# Mutating a nanobody against archaeal ribosomal protein L30

Our target is the archaeal 50S ribosomal protein L30: MYAVIRIRGTVSVKPDTRKTLEYLNLRRANNLSIWPETNQFKKAIKKIEPMVTFGKIDEETLTKLIEKRGKMIEGKLDTKKIVAELKNGKSANEVGLVNCFTLSPPKKGFERKGVKKPYNLGGAYGDRKEKINELIMRMI

Our starting nanobody, numbered sequentially along the chain: QVQLVESGGALVQPGGSLRLSCAASGFTGDILLVRWYRQAPGKEREWVAGMDVMTGRTSYEDSVKGRFTISRDDARNTVYLQMNSLKPEDTAVYYCNVDSDGDYWGQGTQVTVSS

Modelled complex:
Amino acid sequence: MYAVIRIRGTVSVKPDTRKTLEYLNLRRANNLSIWPETNQFKKAIKKIEPMVTFGKIDEETLTKLIEKRGKMIEGKLDTKKIVAELKNGKSANEVGLVNCFTLSPPKKGFERKGVKKPYNLGGAYGDRKEKINELIMRMI
Amino acid sequence: QVQLVESGGALVQPGGSLRLSCAASGFTGDILLVRWYRQAPGKEREWVAGMDVMTGRTSYEDSVKGRFTISRDDARNTVYLQMNSLKPEDTAVYYCNVDSDGDYWGQGTQVTVSS
């Protein structure tokens, strides 16, 4: 399961890029959404890579994220049940979890080279692999 | 000051229809979720329908699927519940619930389905 965070909010974006961001529930900076690793997701993430940072979310981080920021359409949140169902392959939609988490800006900010440089060059955008978990914990 | 005011509850015959309204005012934060609950006499309050405001995705309790429709008019800050094919077991006080910077409730509107 991947977590995707939108890190650029005010830049003029092309219509196709905007459509892809909306498809992934990333309409504002600091929005996070979670997705299974499918071919459709891989194709979508490539279109928006300069606008986002992403990586594989672990169970501990997922549990904390849902506990602190999770919301259910039906109102009652059972974090352990929801995490178990997501681990079992159910989607956020199937379990009634709102698949957009509004996060705070990260404590201590993003990487020194900023949001316009890729993670592997000291910036913030793109695939940060397991380091997404540390970033999420600074934003919840 | 946040206020939620439900209206539209009435006495109606089985098979009839009603539309409930919930007028929302005083919100300064983003409205994230809108929901309807109901409470029948002697029972606990139960969730009926909900909407994720950002995506427009809706969800319904099984016994009302296909009969009830939640909707929202963003320009008027009003939430609706369209109730069709009403049954006696739908008799309850219906409550509007809004999740924003907190969890807000209306005072409820009475729906009675009886011949």

Every structure and binding outcome here is computed, and none has been measured.

Step 1. With Leu33 to Val and Gly50 to Ala, predicted binding drops sharply. In the starting design, Leu33 in CDR1 rests against the target's Lys71, Ile73 and Val98, while Gly50 in CDR2 just grazes Ile73. The variant cannot be placed reliably, so we have no new contacts to inspect. Valine may reach too little, or alanine may crowd Ile73.

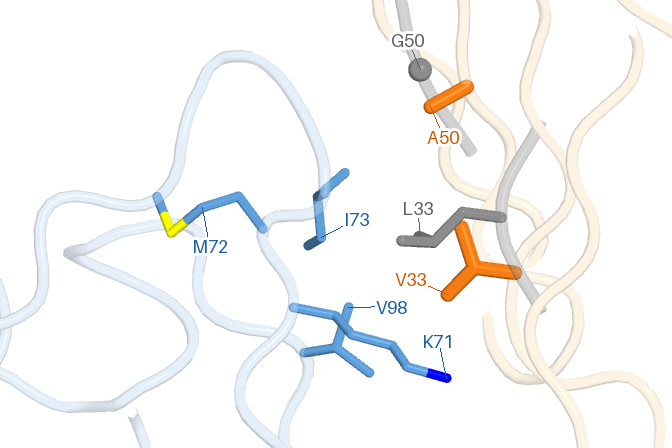
Leu33 to Val and Gly50 to Ala near the target's Lys71, Met72, Ile73 and Val98, with old side chains gray, new ones orange and target residues blue. In every panel, a dashed line is a polar contact in that particular model; some don't hold up in repeat predictions, and the text doesn't count them.

Step 2. The predicted call for Ser59 to Lys, in CDR2, is a gain. Serine only lies against the target's Ile73. Lysine keeps that contact and adds a salt bridge to Glu74, the likely source of the benefit. Nearby, the binder's Leu33 picks up Met72, Asp52 meets Ile73 and Trp47 hydrogen-bonds to the Ile73 backbone, while Tyr37 and Arg57 each lose a hydrogen bond to the target's backbone. This becomes the running best.

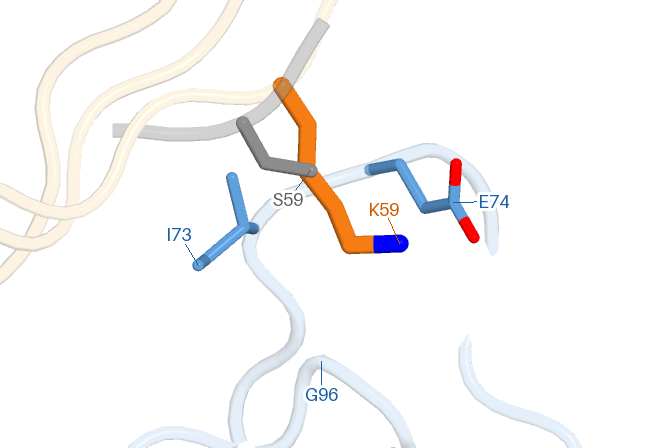
Ser59 to Lys beside the target's Ile73, Glu74 and Gly96.

Step 3. In the variant with Arg57 to Lys and Gly102 to Arg, the modelled bond with the target is stronger than in the running best. Lys57 in CDR2 still lies against the target's Ile73 and Asn93, but lacks arginine's hydrogen bond to the Asn93 backbone. Position 102 in CDR3 has no lasting contact before or after. The contacts don't explain the gain, and we carry both mutations forward.

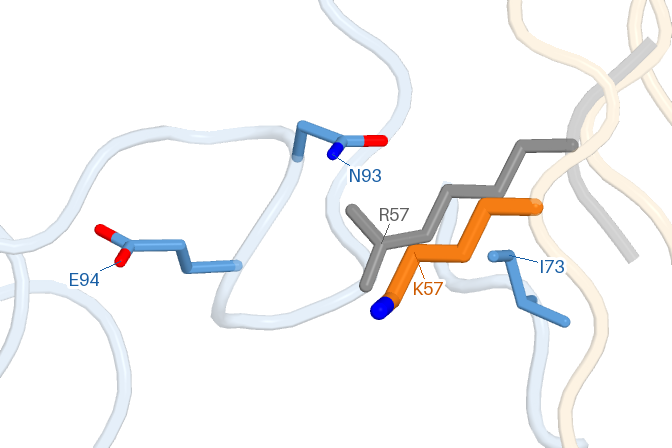
Arg57 to Lys near the target's Ile73, Asn93 and Glu94.

Step 4. Together, Met54 to Leu and Asp99 to Asn are predicted to strengthen binding. In CDR2, methionine touches the target's Asn25 and Cys100, and leucine keeps only Asn25. In CDR3, the binder's Asn99 stays against the target's Lys71 without aspartate's salt bridge. So we gain with less contact. Perhaps a neutral amide is cheaper to pull out of water, or leucine loses less flexibility on binding. Both mutations join the running best.

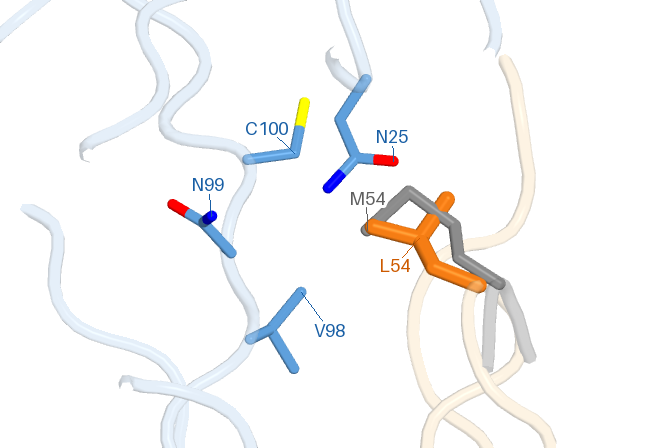
Met54 to Leu near the target's Asn25, Val98, Asn99 and Cys100.

Step 5. Given Leu32 to Val and Leu54 to Ser, expected binding falls. Leu32 in CDR1 touches the target's Lys71 and Cys100, whereas valine meets Val98 instead. Ser54 lets go of Asn25. The binder's Lys59 gains Gly96, but Trp47 loses Gly75 and Thr55 loses its hydrogen bond to Asn93. Two smaller side chains plausibly leave the fit looser, and we keep neither.

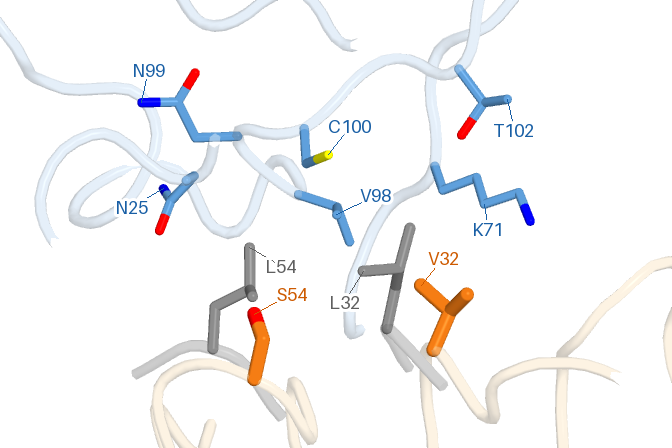
Leu32 to Val and Leu54 to Ser near the target's Asn25, Lys71, Val98 and Cys100.

Step 6. For Met51 to Pro with Leu54 to His, the computed call is a large loss. Beforehand, Met51 in CDR2 only brushes the target's Ile73 and Leu54 sits against Asn25. Afterwards, no dependable binding position emerges. Proline restricts the backbone and removes its hydrogen-bond donor, so it may distort CDR2, though histidine could share the blame. The running best stands.

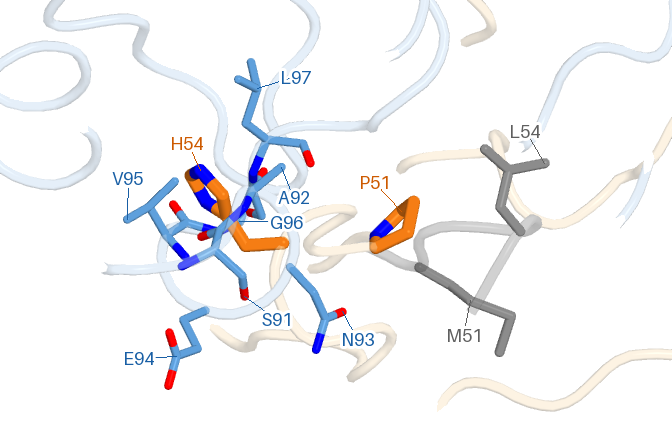
Leu54 to His and Met51 to Pro, laid onto the earlier design's pose, with target residues Ser91 through Leu97.

Step 7. With Asp52 to Pro and Lys57 to Asp, the predicted bond is far weaker than in the running best. Pro52 in CDR2 keeps aspartate's contact with the target's Ile73 and adds Val98, but Asp57 hardly reaches Ile73 and Asn93, where lysine lay. The binder shifts. Its Leu54 gains Cys100 and Thr55 gains Asn25, while Leu33 loses Met72 and Val98, and Trp47 loses Gly75. A stiffened loop or a short acidic side chain could each upset the fit, and we discard the pair.

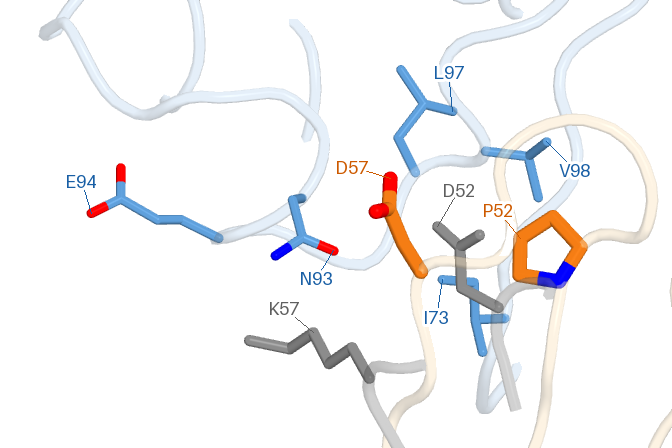
Asp52 to Pro and Lys57 to Asp near the target's Ile73, Asn93, Glu94 and Val98.

Step 8. What Leu33 to Phe and Ser100 to Met do to modelled binding is weaken it greatly. Leu33 sits against the target's Met72, Ile73 and Val98, and Ser100 in CDR3 skims Lys71 and Thr102. The variant finds no convincing placement. Both replacements are bulkier, so crowding is a reasonable guess, and neither stays.

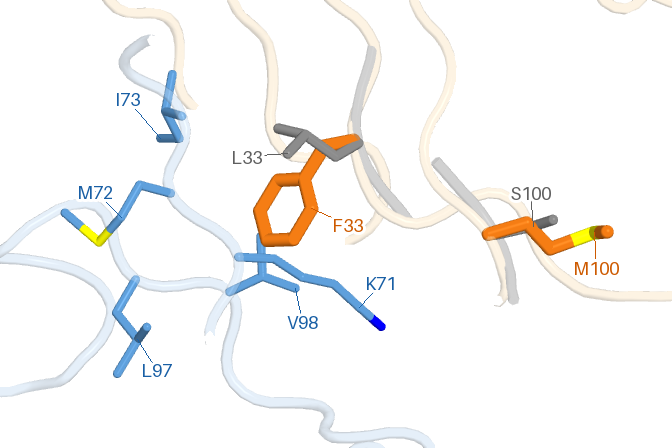
Leu33 to Phe and Ser100 to Met, laid onto the earlier design's pose, near the target's Lys71, Met72, Ile73 and Val98.

Step 9. With Lys57 to Tyr and Thr58 to Ile, predicted binding drops steeply. Tyrosine meets the target's Ile73 and Asn93, just as lysine does, and position 58 has no stable contact either way. The binder's Tyr37 regains a hydrogen bond to the Glu74 backbone, but Leu33 loses Met72, Trp47 loses Gly75 and Thr55 loses its bond to Asn93. As in step 7, losing a long, positive side chain at 57 may matter, though a second mutation again clouds the picture. We keep the running best.

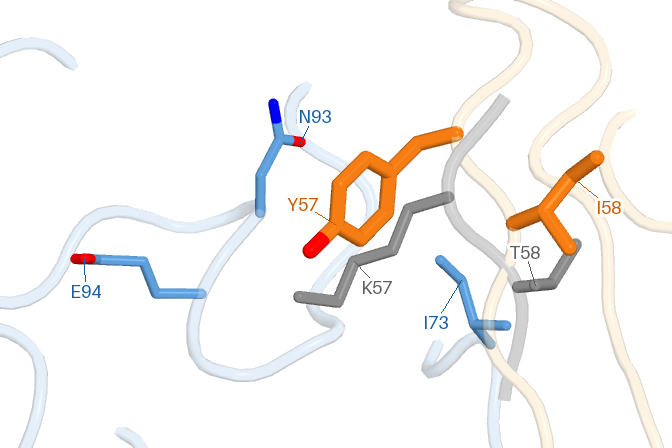
Lys57 to Tyr and Thr58 to Ile near the target's Ile73, Asn93 and Glu94.

Step 10. The computed call for Leu54 to His on its own is a loss. Histidine gives up leucine's contact with the target's Asn25 and instead rests on Arg27 and hydrogen-bonds to it. That polar contact apparently does not repay the lost packing, so leucine stays. The milder loss here also suggests that Pro51 added to the damage in step 6.

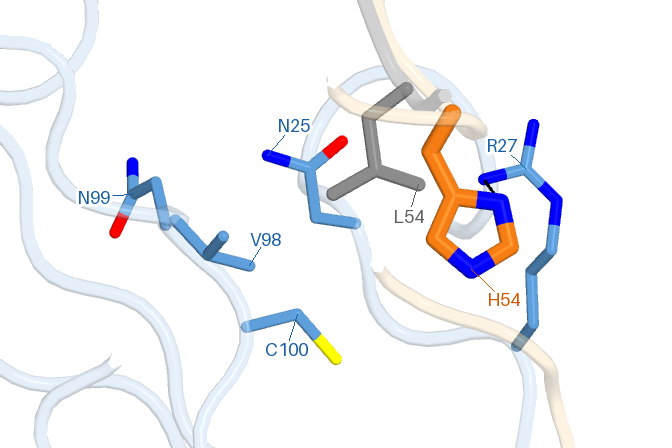
Leu54 to His near the target's Asn25, Arg27 and Cys100.

Step 11. In the Thr28 to Ser variant, the bond is predicted to be about as strong as in the running best. Thr28 in CDR1 uses its backbone to hydrogen-bond to the target's Arg28, which serine only grazes. That hydrogen bond seems to contribute little. With nothing gained, we retain threonine.

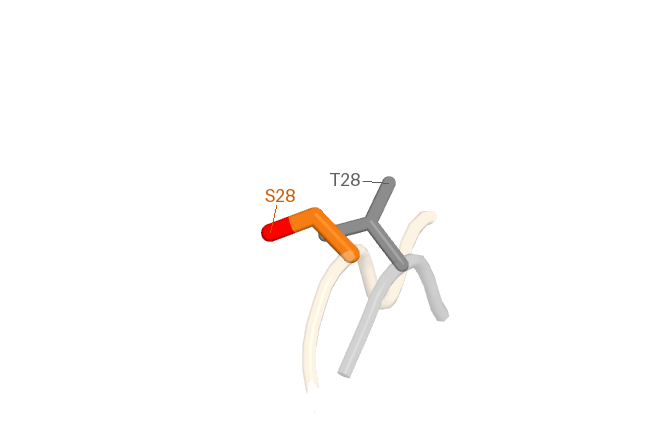
Thr28 to Ser, with no target residue close enough to be drawn.

Step 12. Thr28 to Ile and Leu33 to Met are expected to weaken binding substantially. Ile28 loses touch with the target's Arg28. Met33 keeps leucine's contacts with Met72, Ile73 and Val98 and even adds Lys71, so the contacts alone don't account for so large a loss. Step 11 suggests the Arg28 bond is dispensable, which points to methionine's shape or to some other effect of isoleucine on CDR1. Neither is kept.

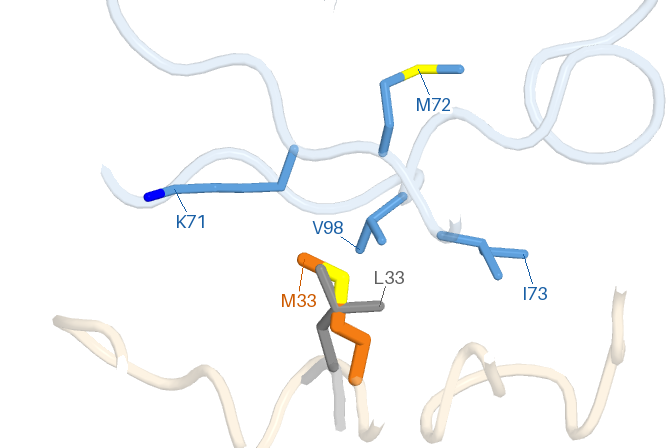
Leu33 to Met beside the target's Lys71, Met72, Ile73 and Val98.

Step 13. Given Met51 to Gln and Thr55 to Asn, modelled binding stays roughly level. Glutamine brushes the target's Ile73 as methionine does, and asparagine preserves threonine's hydrogen bond to Asn93. Both CDR2 replacements seem able to do the old job, and the running best is unchanged.

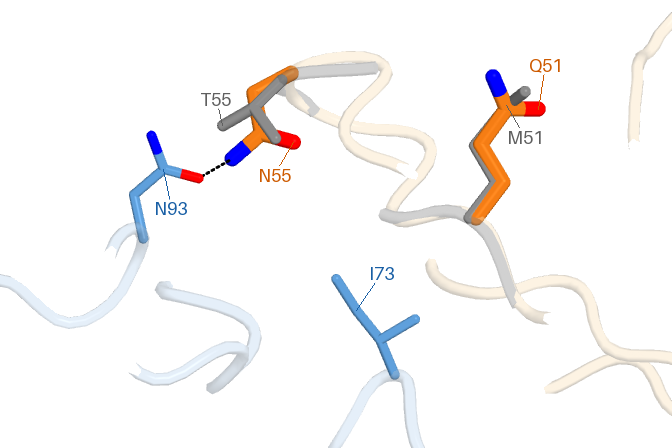
Thr55 to Asn and Met51 to Gln near the target's Ile73 and Asn93.

Step 14. For Leu33 to Asn with Thr55 to Ser, the predicted call is a heavy loss. The original residues pack against the target's Met72, Ile73 and Val98 and hydrogen-bond to Asn93, respectively, but the variant cannot be docked with confidence. Serine retains a hydroxyl, so the likelier culprit is asparagine's polar amide facing a hydrophobic patch. We set both aside.

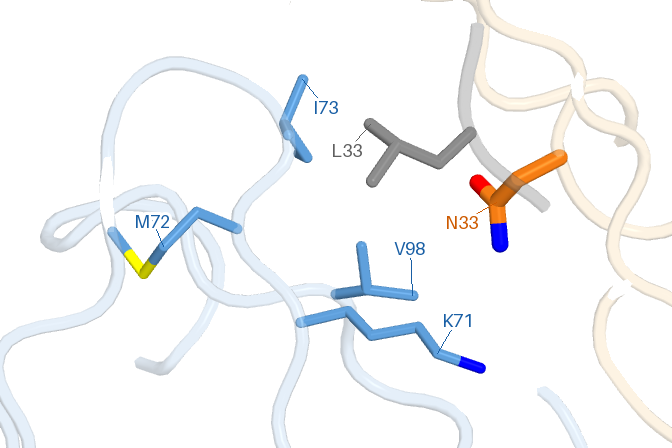
Leu33 to Asn near the target's Lys71, Met72, Ile73 and Val98.

Step 15. With Leu54 to Asn and Asn99 to Asp, the computed bond is much weaker than in the running best. Asn54 leaves the target's Asn25 and only skims Arg27 and Cys100, while Asp99 restores the salt bridge to Lys71. The binder's Arg35 gains Gly75, but Leu33 loses Met72, Trp47 loses Gly75 and Thr55 loses its bond to Asn93. The salt bridge does not rescue this variant, though we cannot say it does harm itself. Neither mutation is kept.

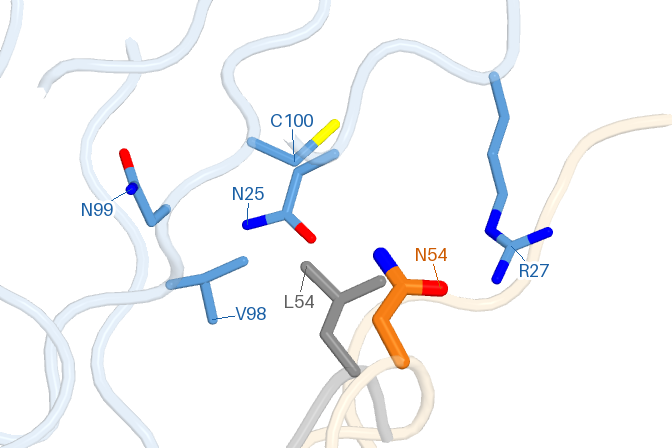
Leu54 to Asn near the target's Asn25, Arg27 and Cys100.

The best design overall comes from step 4 and carries Met54 to Leu, Arg57 to Lys, Ser59 to Lys, Asp99 to Asn and Gly102 to Arg. It is predicted to bind far better than the start, with a confidently modelled interface.

Its sequence is: QVQLVESGGALVQPGGSLRLSCAASGFTGDILLVRWYRQAPGKEREWVAGMDVLTGKTKYEDSVKGRFTISRDDARNTVYLQMNSLKPEDTAVYYCNVNSDRDYWGQGTQVTVSS

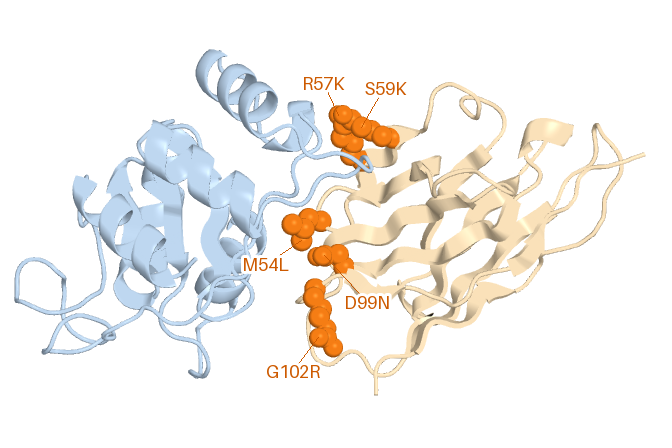
The whole final complex, with the target pale blue, the binder pale orange and the side chains that differ from the start as orange spheres.

So what does this target want? The predictions favor a binder gathered around the target's Lys71 to Gly75 loop, especially Ile73. The binder's Arg35 and Trp47 hydrogen-bond to that loop's backbone and Tyr37 rests on Gly75, though none of the three is varied here. Leu32 covers Lys71 and Cys100, and Leu33 covers Met72, Ile73 and Val98. Every variant that replaces Leu33 fares far worse, albeit always alongside a second mutation.

In the binder's CDR2, the predictions favor lysine at 59 to pair with the target's Glu74, the one gain traced to a single mutation. They also favor a long, positive side chain at 57, leucine at 54 against Asn25, and threonine or asparagine at 55 to hydrogen-bond with Asn93. In CDR3, the binder's neutral Asn99 appears sufficient against Lys71.

The modelled losses caution against polar residues at the binder's position 54, prolines at 51 or 52, and changes of size or polarity at 33. They also warn us against trusting an added contact on sight, since a new hydrogen bond or salt bridge can accompany weaker predicted binding when the packing around it gives way.